Comparing nanobody variants against a Flavobacterium zinc ribbon protein

The target is a putative zinc ribbon domain-containing protein from Flavobacterium: MENKILCQSCGMPLDTEAVKGTEKNGLKNNEYCKYCYENGAFKDSNMNLDEMRNNVKNQMKKLELHENAIQKAVNILPMLKRWKS

The starting binder is a nanobody, numbered sequentially like the target: QVQLVESGGGLVQPGGSLRLSCAASGFTISEYFMIWVRQAPGKGPEWIAYIYDDEENYRDDSTKGRFTISRDNAKNTLYLQMTSLKPEDTALYYCARLSLGIRLKMYRGPGTQVTVSS

This is the structural model for those sequences.
């Protein structure tokens, strides 16, 4: 599992500088993607884990991907830093 | 840099076979959701098969049993073995890596043309 770094909010791979979020000083963040985190803060600080699960699931359903693949993709989310208690 | 390059397309007669290859660089294909898509002239893109967590999935019965998705992790390469080709299989075939998260991102190659014709 070397070299794969995931956004600790949504699971998006952080394999280009362009996808990385930013700190308040503009430096790239290596833990969160730009769709979740910008200027040192989460873009939707009120989102909960179930809402994130539903977002990921709904995008995969639009491509008509099979349920087993959807479940595998959403099952990593509880293990991400943002959602751990 | 994420890069995908397809090869193996060409002109083939009905009933023939082709093996398409998708060489990946900048990432390890076994860690990602990998998919083959085709697009015929004047039509929208149509996914054919995907592989995720060592499970293969096919969109429908029209290609299942004629097309087989596979990968070679040592070569970091995805394959689509096509048999019993028909004129309606004529399309641009490309592979893609799907990056799943709050947004869905597709990283695709330029594709390889498959033409099935007498």
């Amino acid at each position: 599992m070397e070299n794969k770094i995931l956004c600790q909010s949504c699971g998006m791979p952080l394999d280009t500088e362009a996808v990385k979020g930013t700190e308040k000083n503009g430096l790239k963040n290596n833990e969160y993607c730009k769709y979740c985190y910008e200027n040192g803060a989460f873009k939707d600080s009120n989102m909960n884990l179930d809402e994130m699960r539903n977002n990921v699931k709904n995008q995969m359903k639009k491509l008509e991907l099979h349920e087993n693949a959807i479940q595998k993709a959403v099952n990593i989310l509880p293990m991400l830093k943002r959602w751990k208690s | 840099q994420v890069q995908l390059v397809e090869s193996g397309g060409g002109l083939v007669q009905p009933g023939g076979s082709l093996r398409l290859s998708c060489a990946a660089s900048g990432f390890t294909i076994s860690e990602y959701f990998m998919i083959w898509v085709r697009q015929a002239p004047g039509k929208g893109p149509e996914w054919i098969a995907y592989i995720y967590d060592d499970e293969e999935n096919y969109r429908d019965d029209s290609t299942k049993g004629r097309f087989t998705i596979s990968r070679d992790n040592a070569k970091n390469t995805l394959y689509l073995q096509m048999t019993s080709l028909k004129p309606e299989d004529t399309a641009l075939y490309y592979c893609a890596r799907l990056s799943l998260g709050i947004r869905l991102k597709m990283y695709r190659g330029p594709g390889t043309q498959v033409t099935v014709s007498s």

All structures and binding effects described here are predicted by computation, not measured.

Does the N57Y candidate outperform the starting design at binding? Yes, it is predicted to do far better. In the binder's CDR2, Asn57 only hydrogen-bonds to target His66. Tyr57 lies against target His66, Asn68 and Ala69 and hydrogen-bonds to Asn68, while nearby binder tyrosines gain contacts too. The broad ring probably covers surface that asparagine cannot reach. N57Y is carried forward.

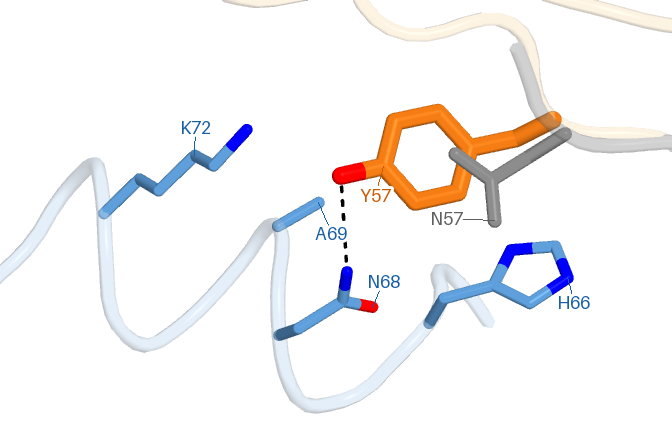
N57Y is shown with the old side chain gray, the new one orange, and target His66, Asn68, Ala69 and Lys72 blue. These views use one predicted model apiece and draw its polar contacts as dashes; only those that persist from model to model count as bonds in the text.

If Y50M were the only difference from the best design so far, would binding remain the same? No, it is predicted to fall sharply. Tyr50 in CDR2 touches target Leu65, His66 and Ala69, hydrogen-bonding to both the backbone and side chain of His66. Methionine keeps the two nonpolar neighbors but loses His66, which may explain the drop. Tyr50 stays.

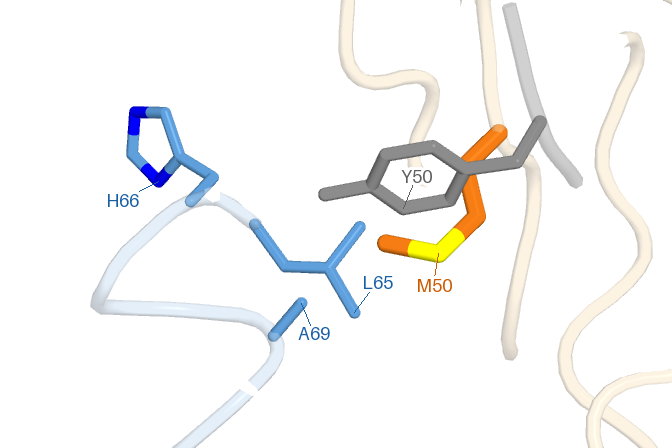
Y50M is shown with target Leu65, His66 and Ala69.

Is Y57L a gain, a loss or a wash? A large predicted loss. Binder Leu57 still touches target Ala69 and makes a backbone hydrogen bond to Asn68, but no longer rests against His66 or Asn68. Hydrophobic bulk alone seems a poor substitute for a flat ring with a polar tip, so Tyr57 remains.

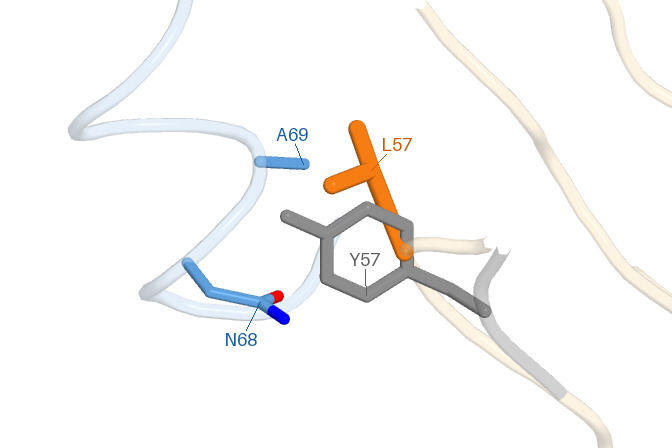
Y57L is shown with target Asn68 and Ala69, the old binder overlaid on the new pose.

What is the expected effect of Y58L on binding? It is expected to diminish it. Tyr58 in CDR2 hydrogen-bonds through its backbone to target His66, whereas leucine only grazes that residue. Leucine has the same backbone atoms, so the effect may be indirect, through the loop's position. The mutation is dropped.

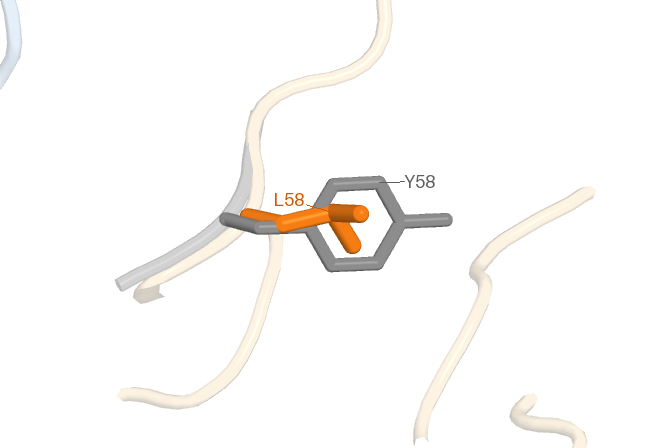
Y58L is shown with no target residue near enough to draw.

Does R103M outperform the best design so far? No, the two are predicted to bind alike. Both side chains at this CDR3 position lean on target Tyr35, suggesting that the contact uses arginine's hydrocarbon stem more than its charge. Arg103 is retained.

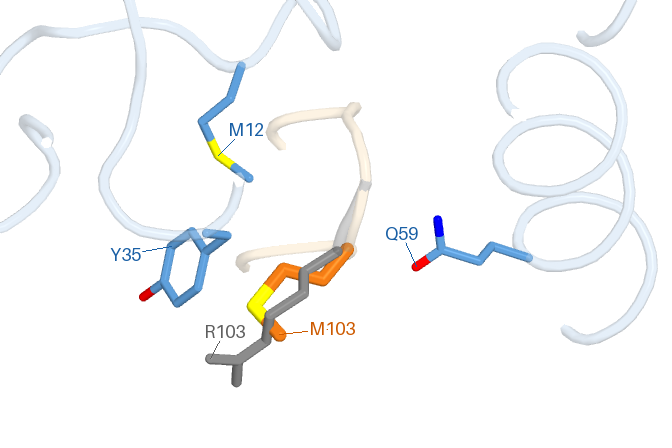
R103M is shown with target Met12, Tyr35 and Gln59.

Would binding remain the same with R59K+G101T? No, modelled binding drops steeply. In CDR2, the shorter Lys59 loses arginine's salt bridge to target Glu64. In CDR3, Thr101 meets target Cys10, Gly11 and Met12, but binder positions 101 and 104 lose their backbone hydrogen bonds to target Gln59. Either mutation could be responsible, and neither is kept.

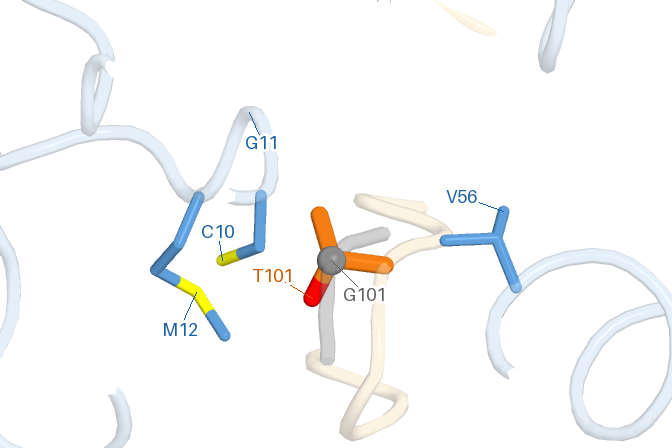
G101T is shown with target Cys10, Gly11, Met12 and Val56.

Is Y32T a gain, a loss or a wash? A predicted wash. Tyr32 in CDR1 rests on target Lys4 and Pro13, while threonine merely brushes target Asp15. The lost packing may matter little, or a new hydrogen bond from binder Tyr57 to target Lys72 may offset it. The mutation is not adopted.

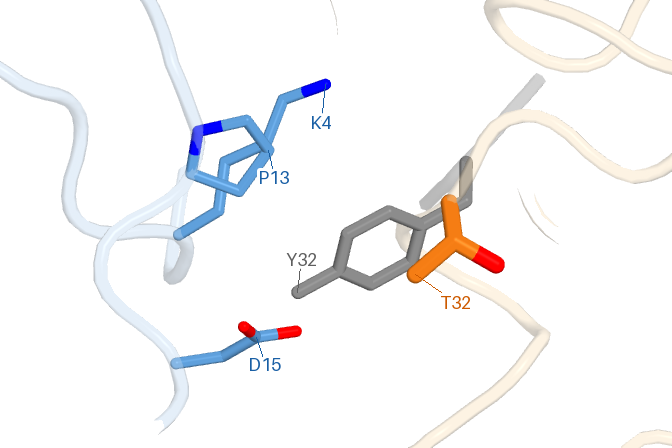
Y32T is shown with target Lys4, Pro13 and Asp15.

What should we expect from Y50F? It is expected to weaken binding. Binder Phe50 keeps the ring against target Leu65, His66 and Ala69, but without a hydroxyl it cannot make the hydrogen bonds to His66. The penalty is smaller than with methionine, suggesting that ring and hydroxyl both contribute. Tyr50 stays.

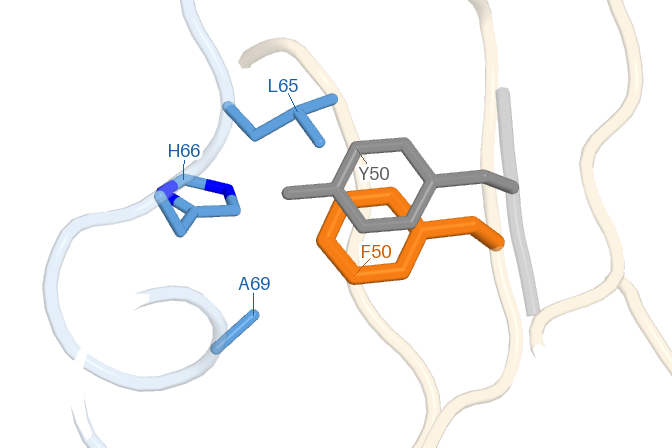
Y50F is shown with target Leu65, His66 and Ala69.

Does Y50N+L100K outperform the best design so far? No, it is predicted to do far worse. The binder gives up the Tyr50 ring and puts a charge where Leu100, in CDR3, touches target Met60. Both changes are plausibly costly, but this candidate cannot be placed reliably on the target, so no new contacts can explain the result. It is set aside.

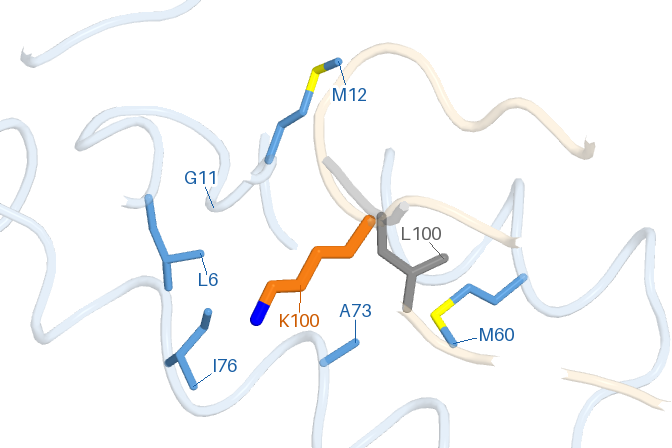
L100K is shown with target residues including Met12, Met60 and Ile76.

If L104I were the only change, would binding remain the same? No, it is predicted to increase. Leu104 in CDR3 touches target Leu63 and makes a backbone hydrogen bond to Gln59. Isoleucine loses that bond but nestles against target Gln59, Met60 and Leu63. Branching closer to the backbone probably fits this helix face better. L104I is carried forward.

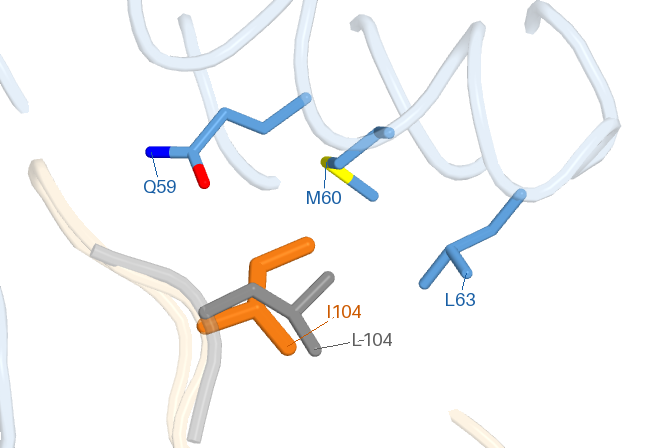
L104I is shown with target Gln59, Met60 and Leu63.

Is I102F a gain, a loss or a wash? A wash, by prediction. Ile102 in CDR3 already sits against target Cys10, Tyr35, Cys36 and Met52. Phenylalanine also reaches Met47 and Asn55, and the contacts do not explain why this brings no benefit. Ile102 remains.

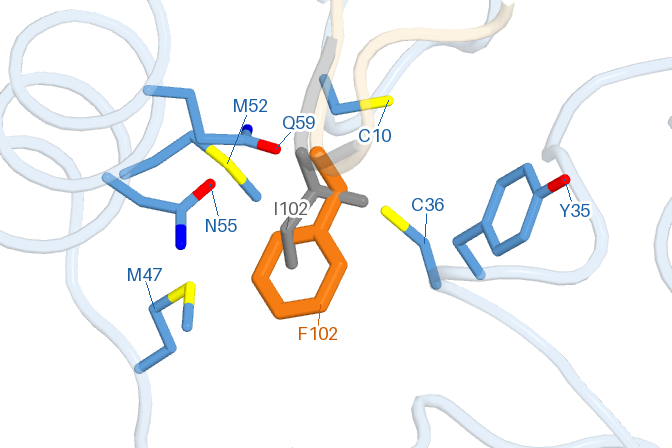
I102F is shown with target residues including Tyr35, Met47, Met52 and Asn55.

What is the expected effect of Y32W+K105L? It is expected to enhance binding. In CDR1, the larger Trp32 keeps target Lys4 and Pro13 and adds Asp15. In CDR3, Leu105 settles onto target Met12 and Tyr35, which lysine hardly reaches. Better packing probably outweighs a lost backbone hydrogen bond from binder Ile102 to target Gln59, though neither mutation can be credited alone. Both are carried forward.

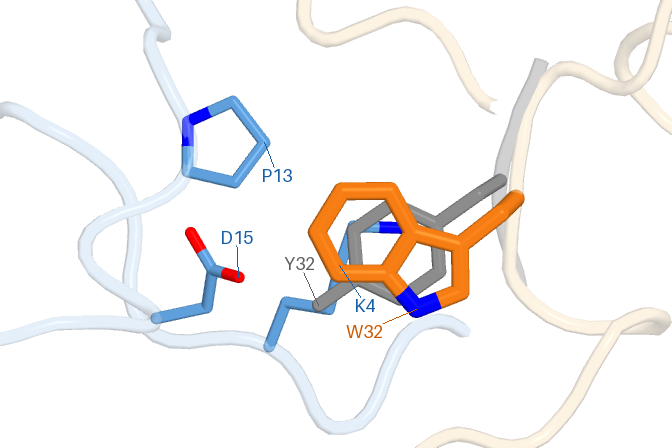
Y32W is shown with target Lys4, Pro13 and Asp15.

Does Y50I outperform the best design so far? No, its predicted binding is far weaker. Binder Ile50 holds only target Leu65, losing Ala69 and all contact with His66. Like methionine, it is nonpolar but lacks the ring and hydroxyl this site appears to favor. Tyr50 stays.

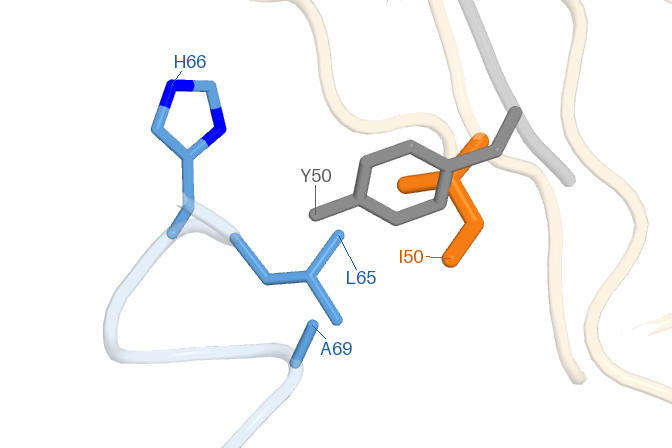
Y50I is shown with target Leu65, His66 and Ala69.

Would binding remain the same with Y50V+D53E? No, a large decrease is predicted. In CDR2, the small Val50 loses tyrosine's hydrogen bonds and only skims target Leu65. Glu53 preserves aspartate's salt bridge to target Lys72 but not its packing there. Earlier candidates point to position 50, although this pair cannot separate the effects. Both are dropped.

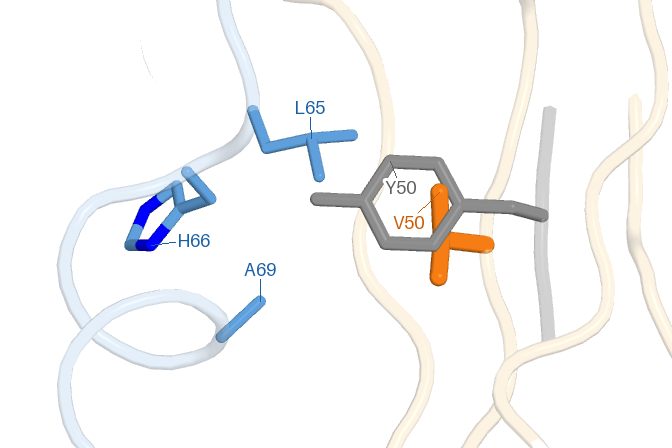
Y50V is shown with target Leu65, His66 and Ala69.

Is F33Y+Y52T a gain, a loss or a wash? A heavy predicted loss. Phe33 in CDR1 touches target Leu65, while Tyr52 in CDR2 lies along target Ala69 and Lys72 and hydrogen-bonds to the Ala73 backbone. Neither replacement keeps a lasting contact. The added hydroxyl, the missing ring or both may be at fault, and the pair is discarded.

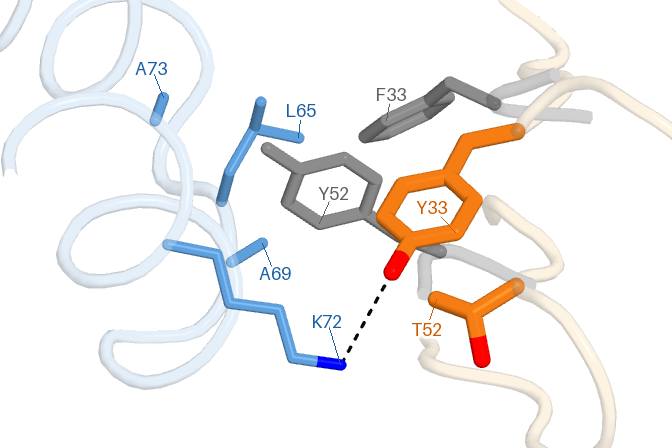
F33Y+Y52T is shown with target Leu65, Ala69, Lys72 and Ala73.

What should we expect from L100V+R103L? Essentially no effect on binding is expected. In CDR3, Val100 touches target Met60 as leucine does, and Leu103 takes over arginine's contact with target Tyr35. Both positions seem to tolerate other side chains that supply nonpolar surface. The best design so far is unchanged.

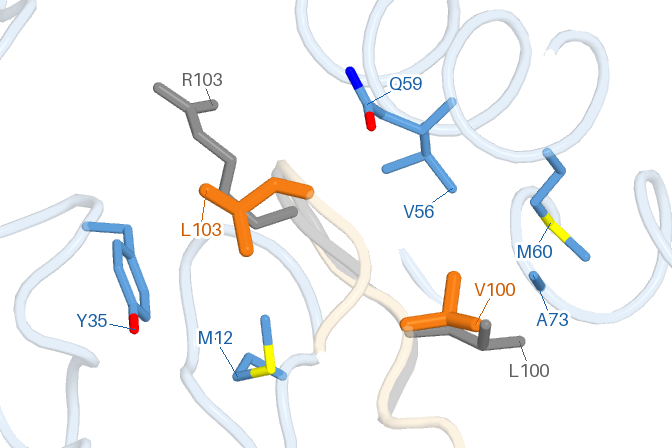
L100V+R103L is shown with target residues including Tyr35 and Met60.

Does E55W+R97Y outperform the best design so far? No, it is predicted to fall far short. Glu55 in CDR2 forms a salt bridge with target Lys72, as Arg97 in CDR3 does with target Asp15. Trp55 finds no stable partner and Tyr97 scarcely meets Asp15. Lost charge pairing is a likely cause, though each mutation's share is unknown. Neither is kept.

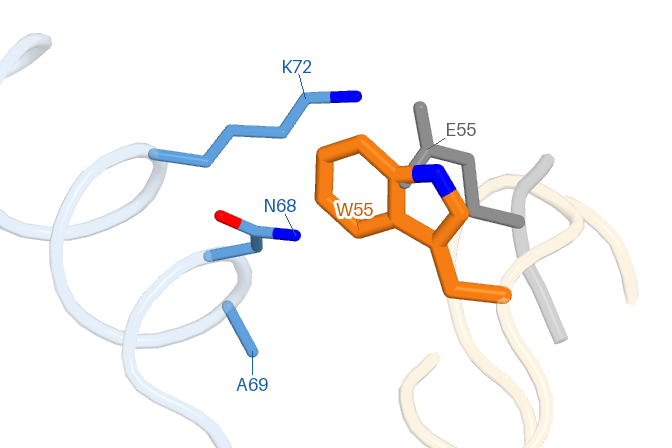
E55W is shown with target Asn68, Ala69 and Lys72.

The best design overall carries Y32W+N57Y+L104I+K105L and is predicted to bind far better than the start, with a confidently modelled interface: QVQLVESGGGLVQPGGSLRLSCAASGFTISEWFMIWVRQAPGKGPEWIAYIYDDEEYYRDDSTKGRFTISRDNAKNTLYLQMTSLKPEDTALYYCARLSLGIRILMYRGPGTQVTVSS

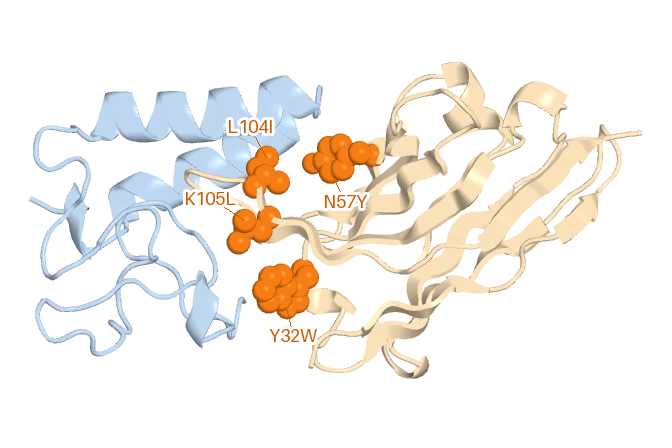
The final complex is shown with the target pale blue, the binder pale orange, and the side chains of Y32W+N57Y+L104I+K105L as orange spheres.

The predictions favor a binder that presents aromatic side chains to the target stretch from Leu65 to Ala73. The evidence is clearest for binder Tyr50 and Tyr57, which combine ring packing with hydrogen bonds. Tyr58 is also preferred to leucine, while Phe33 and Tyr52 are supported only as a pair.

In CDR3, the predictions favor nonpolar packing, notably Ile104 against target Gln59, Met60 and Leu63. Binder Leu105 and CDR1's Trp32 are favored together, and binder positions 100, 102 and 103 accept other hydrophobic side chains without gain. The favored designs also keep binder Asp53 and Glu55 paired with target Lys72, binder Arg59 with target Glu64, and binder Arg97 with target Asp15. The predictions argue most directly against removing the CDR2 tyrosines and, from combined mutations only, against breaking salt bridges or placing lysine at binder position 100.